The target was S-adenosylmethionine decarboxylase proenzyme from Enterobacterales.

Target sequence: MLTDKKDSSGFSFNGNHVFAEFYGVEDSLLNDENYLSEIMRNAVEVCGATILNETSHKFYPEGVTTLLLLSESHASIHTYPSHTAAFVDIFTCGDCDPKVAIQQIEKALKPKKVHSTCIIRGETNND

Starting minibinder sequence: SEELLRETRRELEGNFTPYETRMAMSFAEDAARRAKSEGEAELLIRAAAGSFARDFLWMRANQ

The two are predicted to dock like this:
Amino acid sequence: MLTDKKDSSGFSFNGNHVFAEFYGVEDSLLNDENYLSEIMRNAVEVCGATILNETSHKFYPEGVTTLLLLSESHASIHTYPSHTAAFVDIFTCGDCDPKVAIQQIEKALKPKKVHSTCIIRGETNND
Amino acid sequence: SEELLRETRRELEGNFTPYETRMAMSFAEDAARRAKSEGEAELLIRAAAGSFARDFLWMRANQ
């Protein structure tokens, strides 16, 4: 459980925010807009999130961004093929575990190195 | 949405390169255009700008 009475003590806007950096990812995967969207959709659905909206954009000369709007939260991936890197940002509220989503993305991208940070965010009167 | 986009651009320009700003704003404008309501557009603009800004800072700090 992401929260207890103290962490969620008055407010519906609490959640885990994970920032993950994937390095050493094959360039072709980082330019594949459809595959990246599929990876992101699957990852958030496996962790229990419901997707409300998706926007995806392929940049010139390279790189893809996908943003998923979730119920009162979001998930995004930004790829930087010239750096062989992808940056993932997942904020989830409630029982959804973003670490599970990160694991799914890692399996799909097959990076050589992953660095991640998780923080708790939201309105509280005891932080 | 138009006012939020202008405000967002100014904030990004104050902190990031013109290339980084164009990248983030190009996406935020597209997301706003595809939104189903003004409220959804504002959520998408803020989420997009925030995630790009975090990426730009991470690349500088953690490379």

All structures and binding effects described here were computed, not measured.

The first design carried Met59Phe in the binder's third helix, where methionine lay against target Tyr80 and Phe87. With this mutation, predicted binding weakened sharply from the starting baseline. No reliable pose emerged, perhaps because a rigid ring could not settle against those aromatics as flexible methionine did.

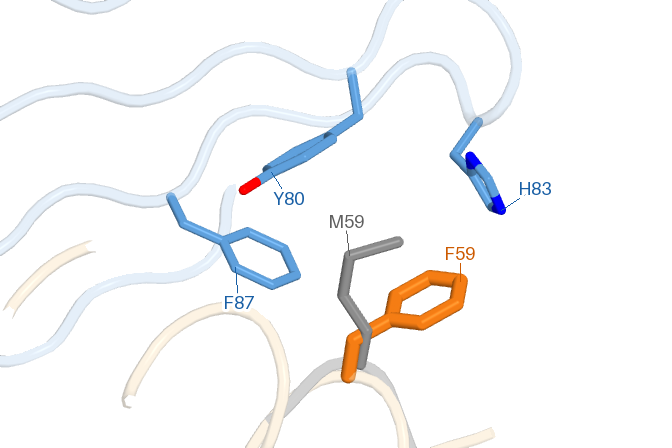
Met59Phe overlaid on the earlier pose, with the old side chain gray, the new one orange, and target Tyr80, His83 and Phe87 blue. Here and below, any dashes link polar atoms that lie close in one sampled model; only those that persist from model to model count as bonds in the text.

Asp55Ile, one turn back, replaced an aspartate that touched target His78, Tyr80 and Phe87 and hydrogen-bonded to Tyr80. Computed affinity fell far below the baseline. The binder could not be placed with confidence, plausibly because isoleucine had no way to accept the tyrosine's hydrogen bond.

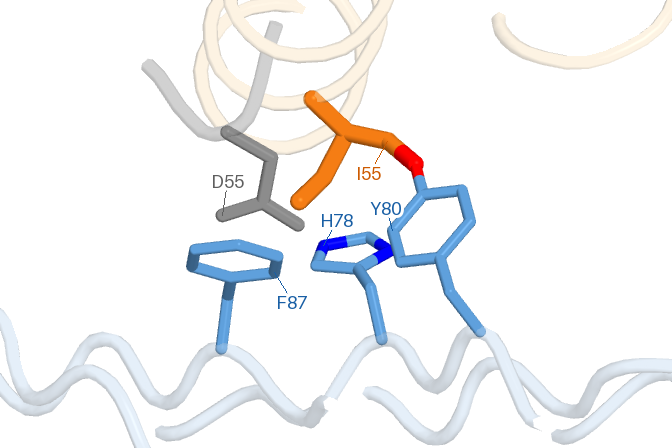
Asp55Ile beside target His78, Tyr80 and Phe87.

Trp58Leu changed a third-helix residue that spread across target Phe19, Ala20, Glu21 and Phe87. This variant was predicted to bind far less avidly than the baseline. Its pose became uncertain, and leucine was probably too small to cover the same surface.

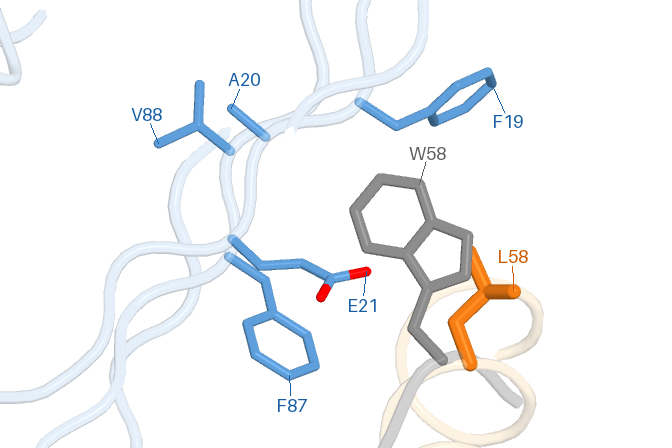
Trp58Leu overlaid on the earlier pose, near target Phe19, Ala20, Glu21 and Phe87.

Phe56Trp enlarged a third-helix side chain that only grazed target Tyr80. The mutation seemed to diminish modelled affinity greatly. No dependable complex resulted, which so slight an original contact did not explain.

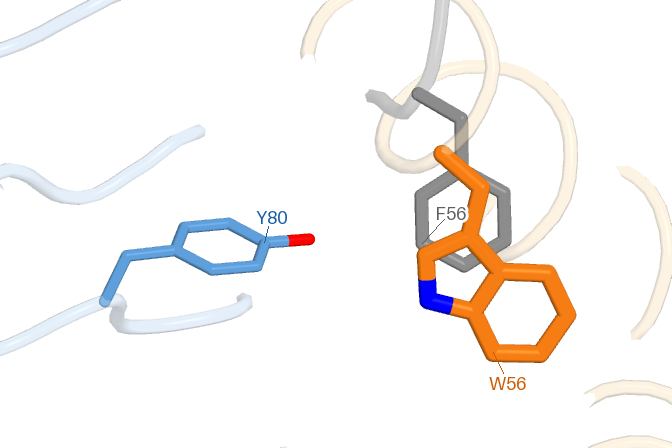
Phe56Trp beside target Tyr80.

Asp30Lys reversed a charge on the second helix, where aspartate hydrogen-bonded to target His57. The prediction flagged this design as probably much tighter than the baseline. Lysine kept a bond to His57, added one to the backbone of target Ser56 and leaned on Thr55. Binder Arg34 also engaged, touching target Thr55 and forming backbone-mediated hydrogen bonds with Asn53 and Glu54. Lysine's longer reach likely helped seat the helix along this strand, and the design became the baseline.

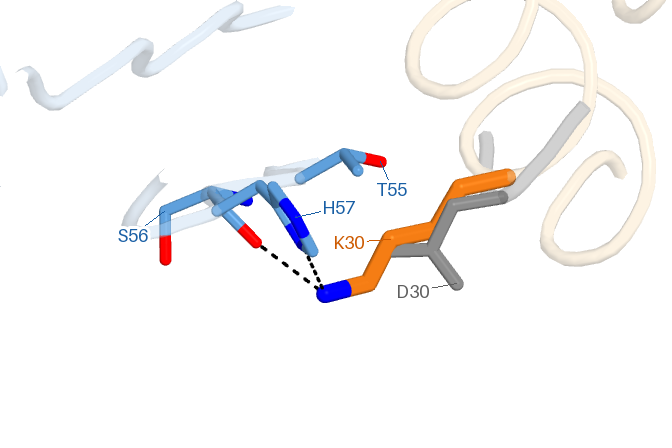
Asp30Lys with target Thr55, Ser56 and His57.

Arg54Met altered a third-helix arginine that rested on target Phe19 and formed a salt bridge with Asp89. Bearing this substitution, the binder was expected to bind much less strongly. Methionine kept the Phe19 contact but lost the salt bridge, suggesting that the charge pair mattered.

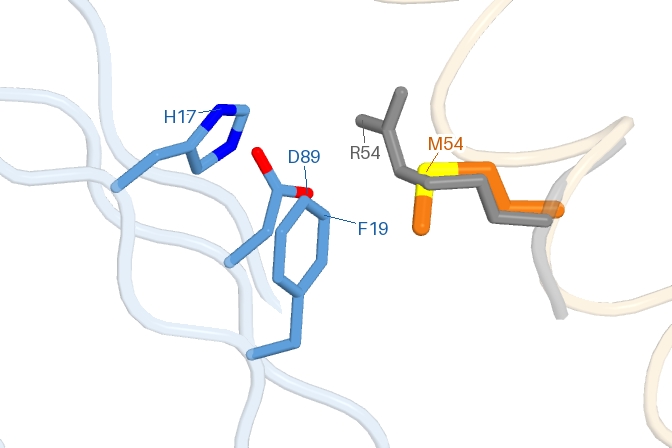
Arg54Met with target His17, Phe19 and Asp89.

Ala31Leu added bulk where the second helix met target Thr55. With leucine there, predicted binding weakened severely. The model found no convincing arrangement, probably because the helix ran too close to the target strand to admit so large a side chain.

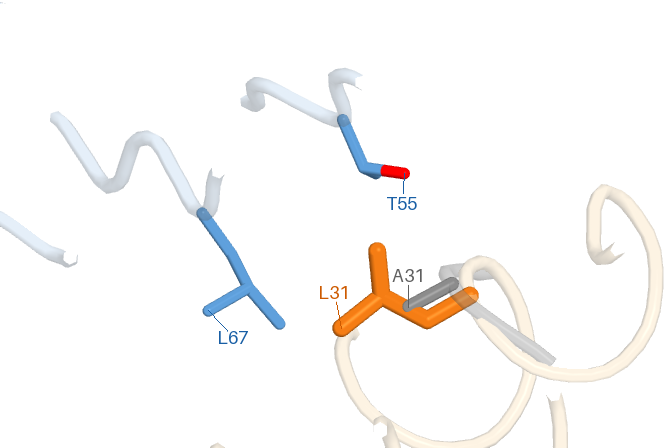
Ala31Leu overlaid on the earlier pose, near target Thr55 and Leu67.

Ser51Leu replaced a third-helix serine that touched and hydrogen-bonded to target His78. Relative to the baseline, computed affinity decreased steeply. The pose was no longer well defined; leucine lacked the hydroxyl and may also have crowded this polar patch.

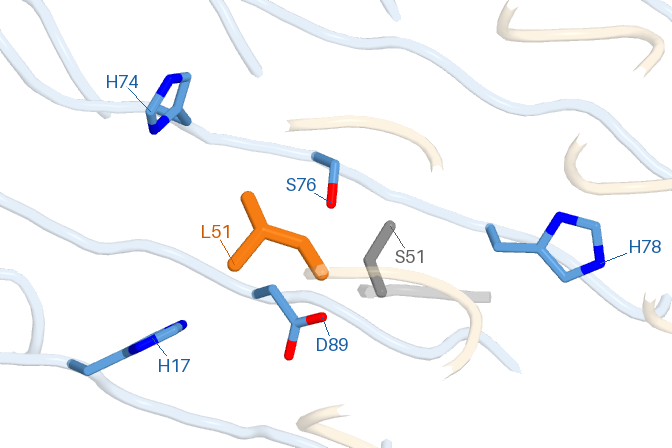
Ser51Leu among target His17, His74, Ser76, His78 and Asp89.

Trp58Gly removed the indole, which in the current baseline hydrogen-bonded to target Glu21 and contacted Tyr23 and Phe87. The variant was expected to bind much less avidly. As with leucine, no trustworthy pose remained, consistent with a need for the broad ring, though glycine could also have loosened the helix.

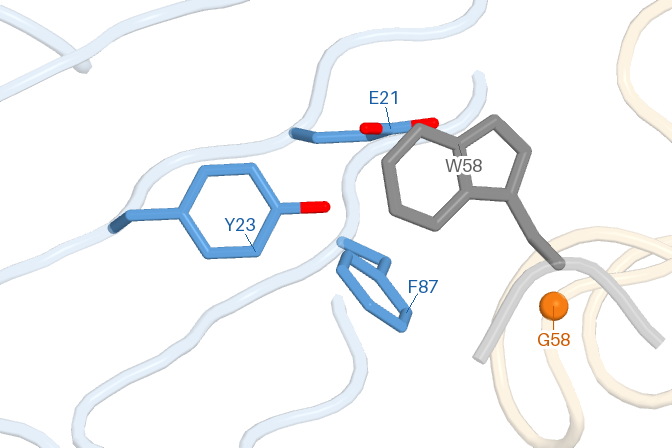
Trp58Gly with target Glu21, Tyr23 and Phe87.

Phe52Ala shortened a third-helix residue nestled among target Phe59, Thr65 and His78. In the model, this appeared to diminish affinity drastically. The binder's placement became doubtful, presumably because a methyl group left the ring's space unfilled.

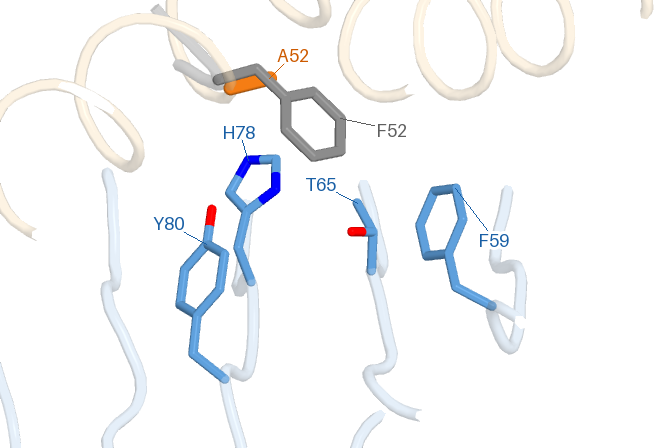
Phe52Ala overlaid on the earlier pose, near target Phe59, Thr65, His78 and Tyr80.

Met23Glu put a charge on the second helix where methionine lay against target Phe59. This design was flagged in the prediction as probably far looser than the baseline. It gave no credible complex, and a carboxylate was likely a poor partner for that nonpolar ring.

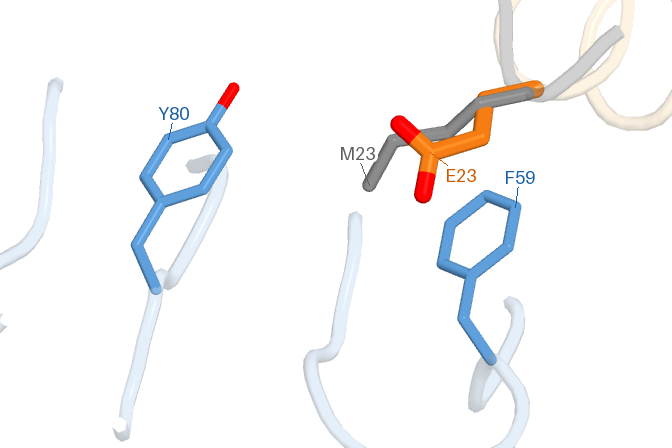
Met23Glu near target Phe59 and Tyr80.

Ala31Thr returned to the alanine facing target Thr55. Bearing threonine, the binder was predicted to bind with essentially unchanged strength. The new residue kept the contact and hydrogen-bonded to Thr55, while binder Lys30 settled against target His57. Threonine apparently fitted where leucine had not, but its bond may only have repaid the cost of shedding water. Alanine stayed in the baseline.

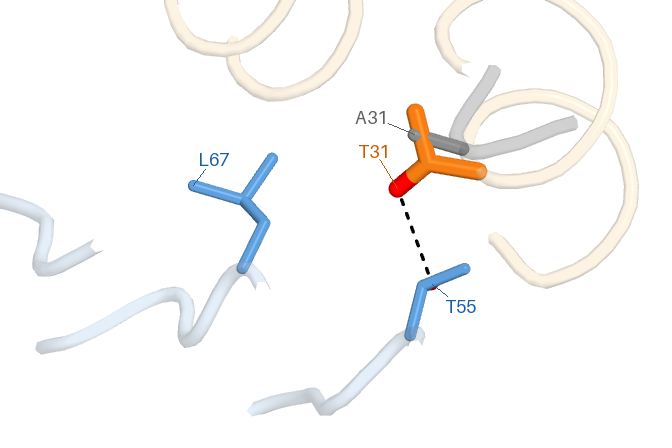
Ala31Thr beside target Thr55 and Leu67.

Ser26Glu lengthened a second-helix residue that just brushed target Phe59. With glutamate, predicted binding improved. It hydrogen-bonded to target His57 and lay along both His57 and Phe59, so its length probably bridged a gap that serine could not. Elsewhere, binder Glu40 and Lys30 gained packing against target Asn53 and His57, respectively; binder Trp58 traded target Tyr23 for His115, and binder Asp55 drew away from target His78. The mutation joined Asp30Lys in the baseline.

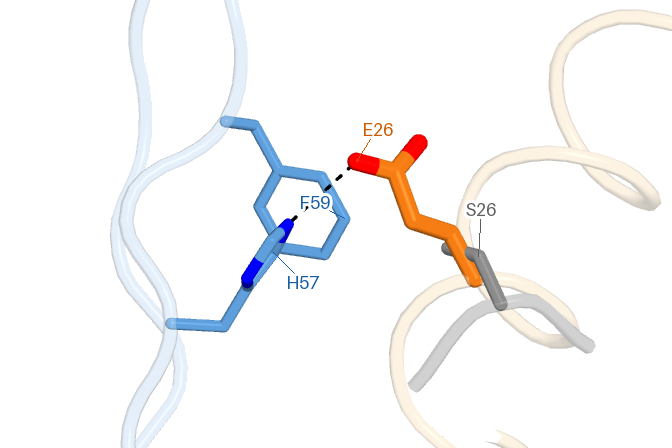
Ser26Glu with target His57 and Phe59.

Glu26Tyr then exchanged that glutamate, with its contacts to target His57 and Phe59, for an aromatic residue. Against the new baseline, computed affinity decreased sharply. No pose could be assigned reliably; the stiff ring may have been too bulky for a site that accepted small serine and flexible glutamate.

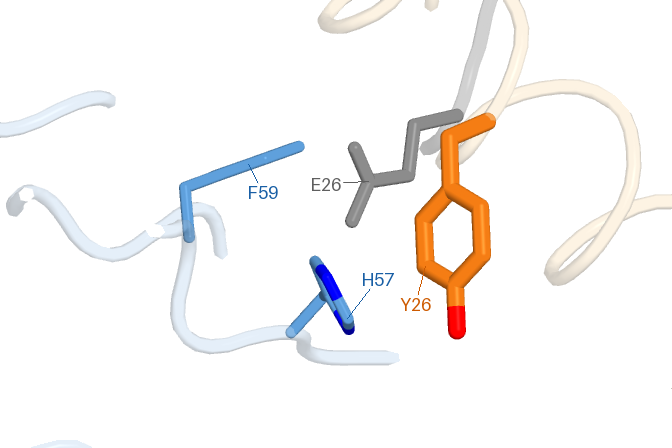
Glu26Tyr with target His57 and Phe59.

Phe52Leu placed a smaller hydrophobic residue where the ring met target Phe59, Thr65 and His78. This variant was predicted to bind far less avidly than the baseline. Leucine reached only His78, and binder Trp58 lost touch with target His115. Together with the alanine result, this suggested that the site needed the full ring.

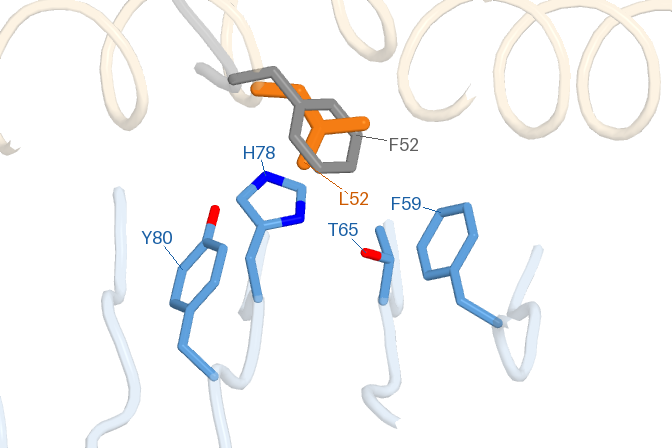
Phe52Leu among target Phe59, Thr65, His78 and Tyr80.

Lys36Leu lay in the loop between the second and third helices, where lysine made only glancing contact with target Leu52. It seemed to leave modelled affinity intact. Leucine found no consistent partner, so this peripheral position probably contributed little, and lysine was retained.

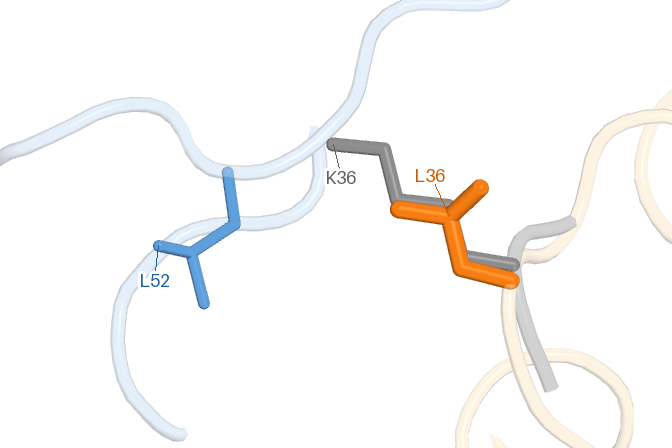
Lys36Leu near target Leu52.

Ala47Ile enlarged a third-helix alanine that touched target Leu67. The prediction flagged it as probably tighter than the baseline. Isoleucine kept Leu67 and extended to target His74, likely filling spare room with nonpolar surface, although binder Glu40 lost its packing against target Asn53. This mutation was carried forward.

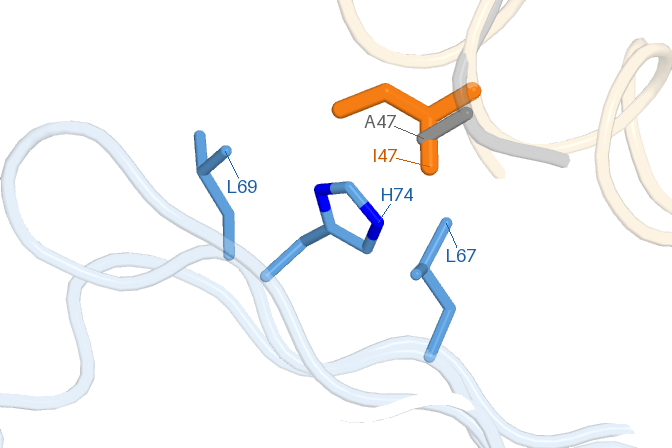
Ala47Ile with target Leu67, Leu69 and His74.

Ile47Arg introduced a charge where isoleucine spanned target Leu67 and His74. Bearing arginine, the binder was expected to bind much less strongly. Only the His74 contact remained, and the likely penalty was holding a charged group beside the target's leucines.

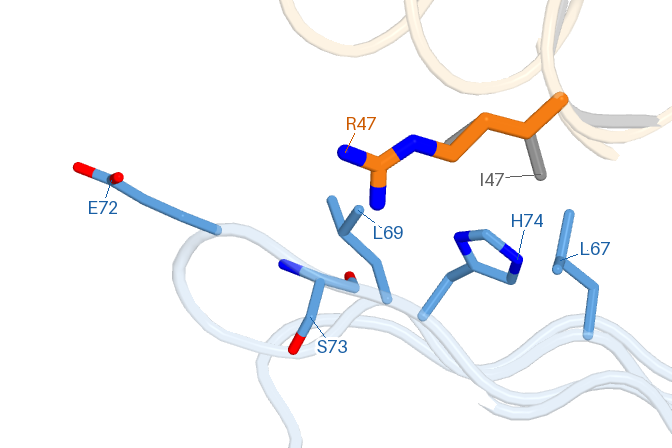
Ile47Arg near target Leu67, Leu69, Glu72 and His74.

Ile47Leu moved the branch point of the same side chain between target Leu67 and His74. With this mutation, predicted binding held steady. Leucine, like arginine, touched only His74, which suggested that arginine had suffered from its charge or length more than from losing Leu67. Isoleucine was kept.

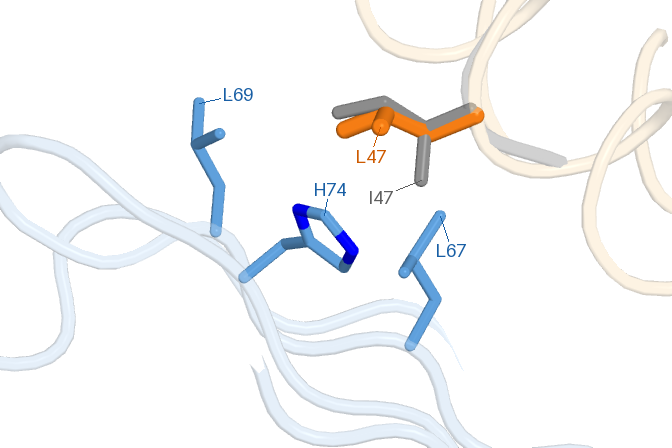
Ile47Leu with target Leu67, Leu69 and His74.

The best design overall combined Ser26Glu, Asp30Lys and Ala47Ile. It had a confidently modelled interface and was predicted to bind far better than the start.

Final sequence: SEELLRETRRELEGNFTPYETRMAMEFAEKAARRAKSEGEAELLIRIAAGSFARDFLWMRANQ

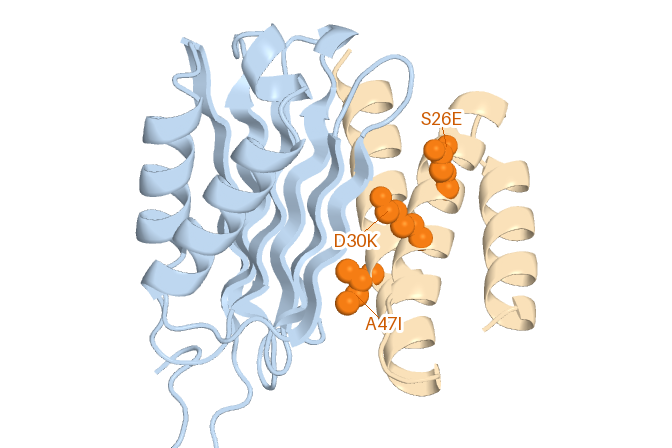
The final complex, with the target pale blue, the binder pale orange and the side chains that differ from the start as orange spheres.

The predictions favored two helices laid across the target's strands. On the binder's second helix, they preferred nonpolar Met23 against target Phe59, and long, flexible polar residues at 26 and 30 to reach target His57 and its neighbors. Binder Phe27, never varied, covered target Thr55 through His57, Thr65 and Leu67. Position 31 did best when small, as alanine or threonine.

On the third helix, they favored isoleucine or leucine at 47 near target His74, and hydrogen bonds from binder Ser51 and Asp55 to target His78 and Tyr80, respectively. They also favored binder Arg54 paired with target Asp89, full aromatic rings at 52 and 58, and flexible Met59 against target Tyr80 and Phe87. The changes they argued against were shrinking those rings, replacing those polar partners with hydrophobic residues, placing glutamate at 23 or arginine at 47, and adding leucine at 31 or bulkier rings at 26, 56 or 59.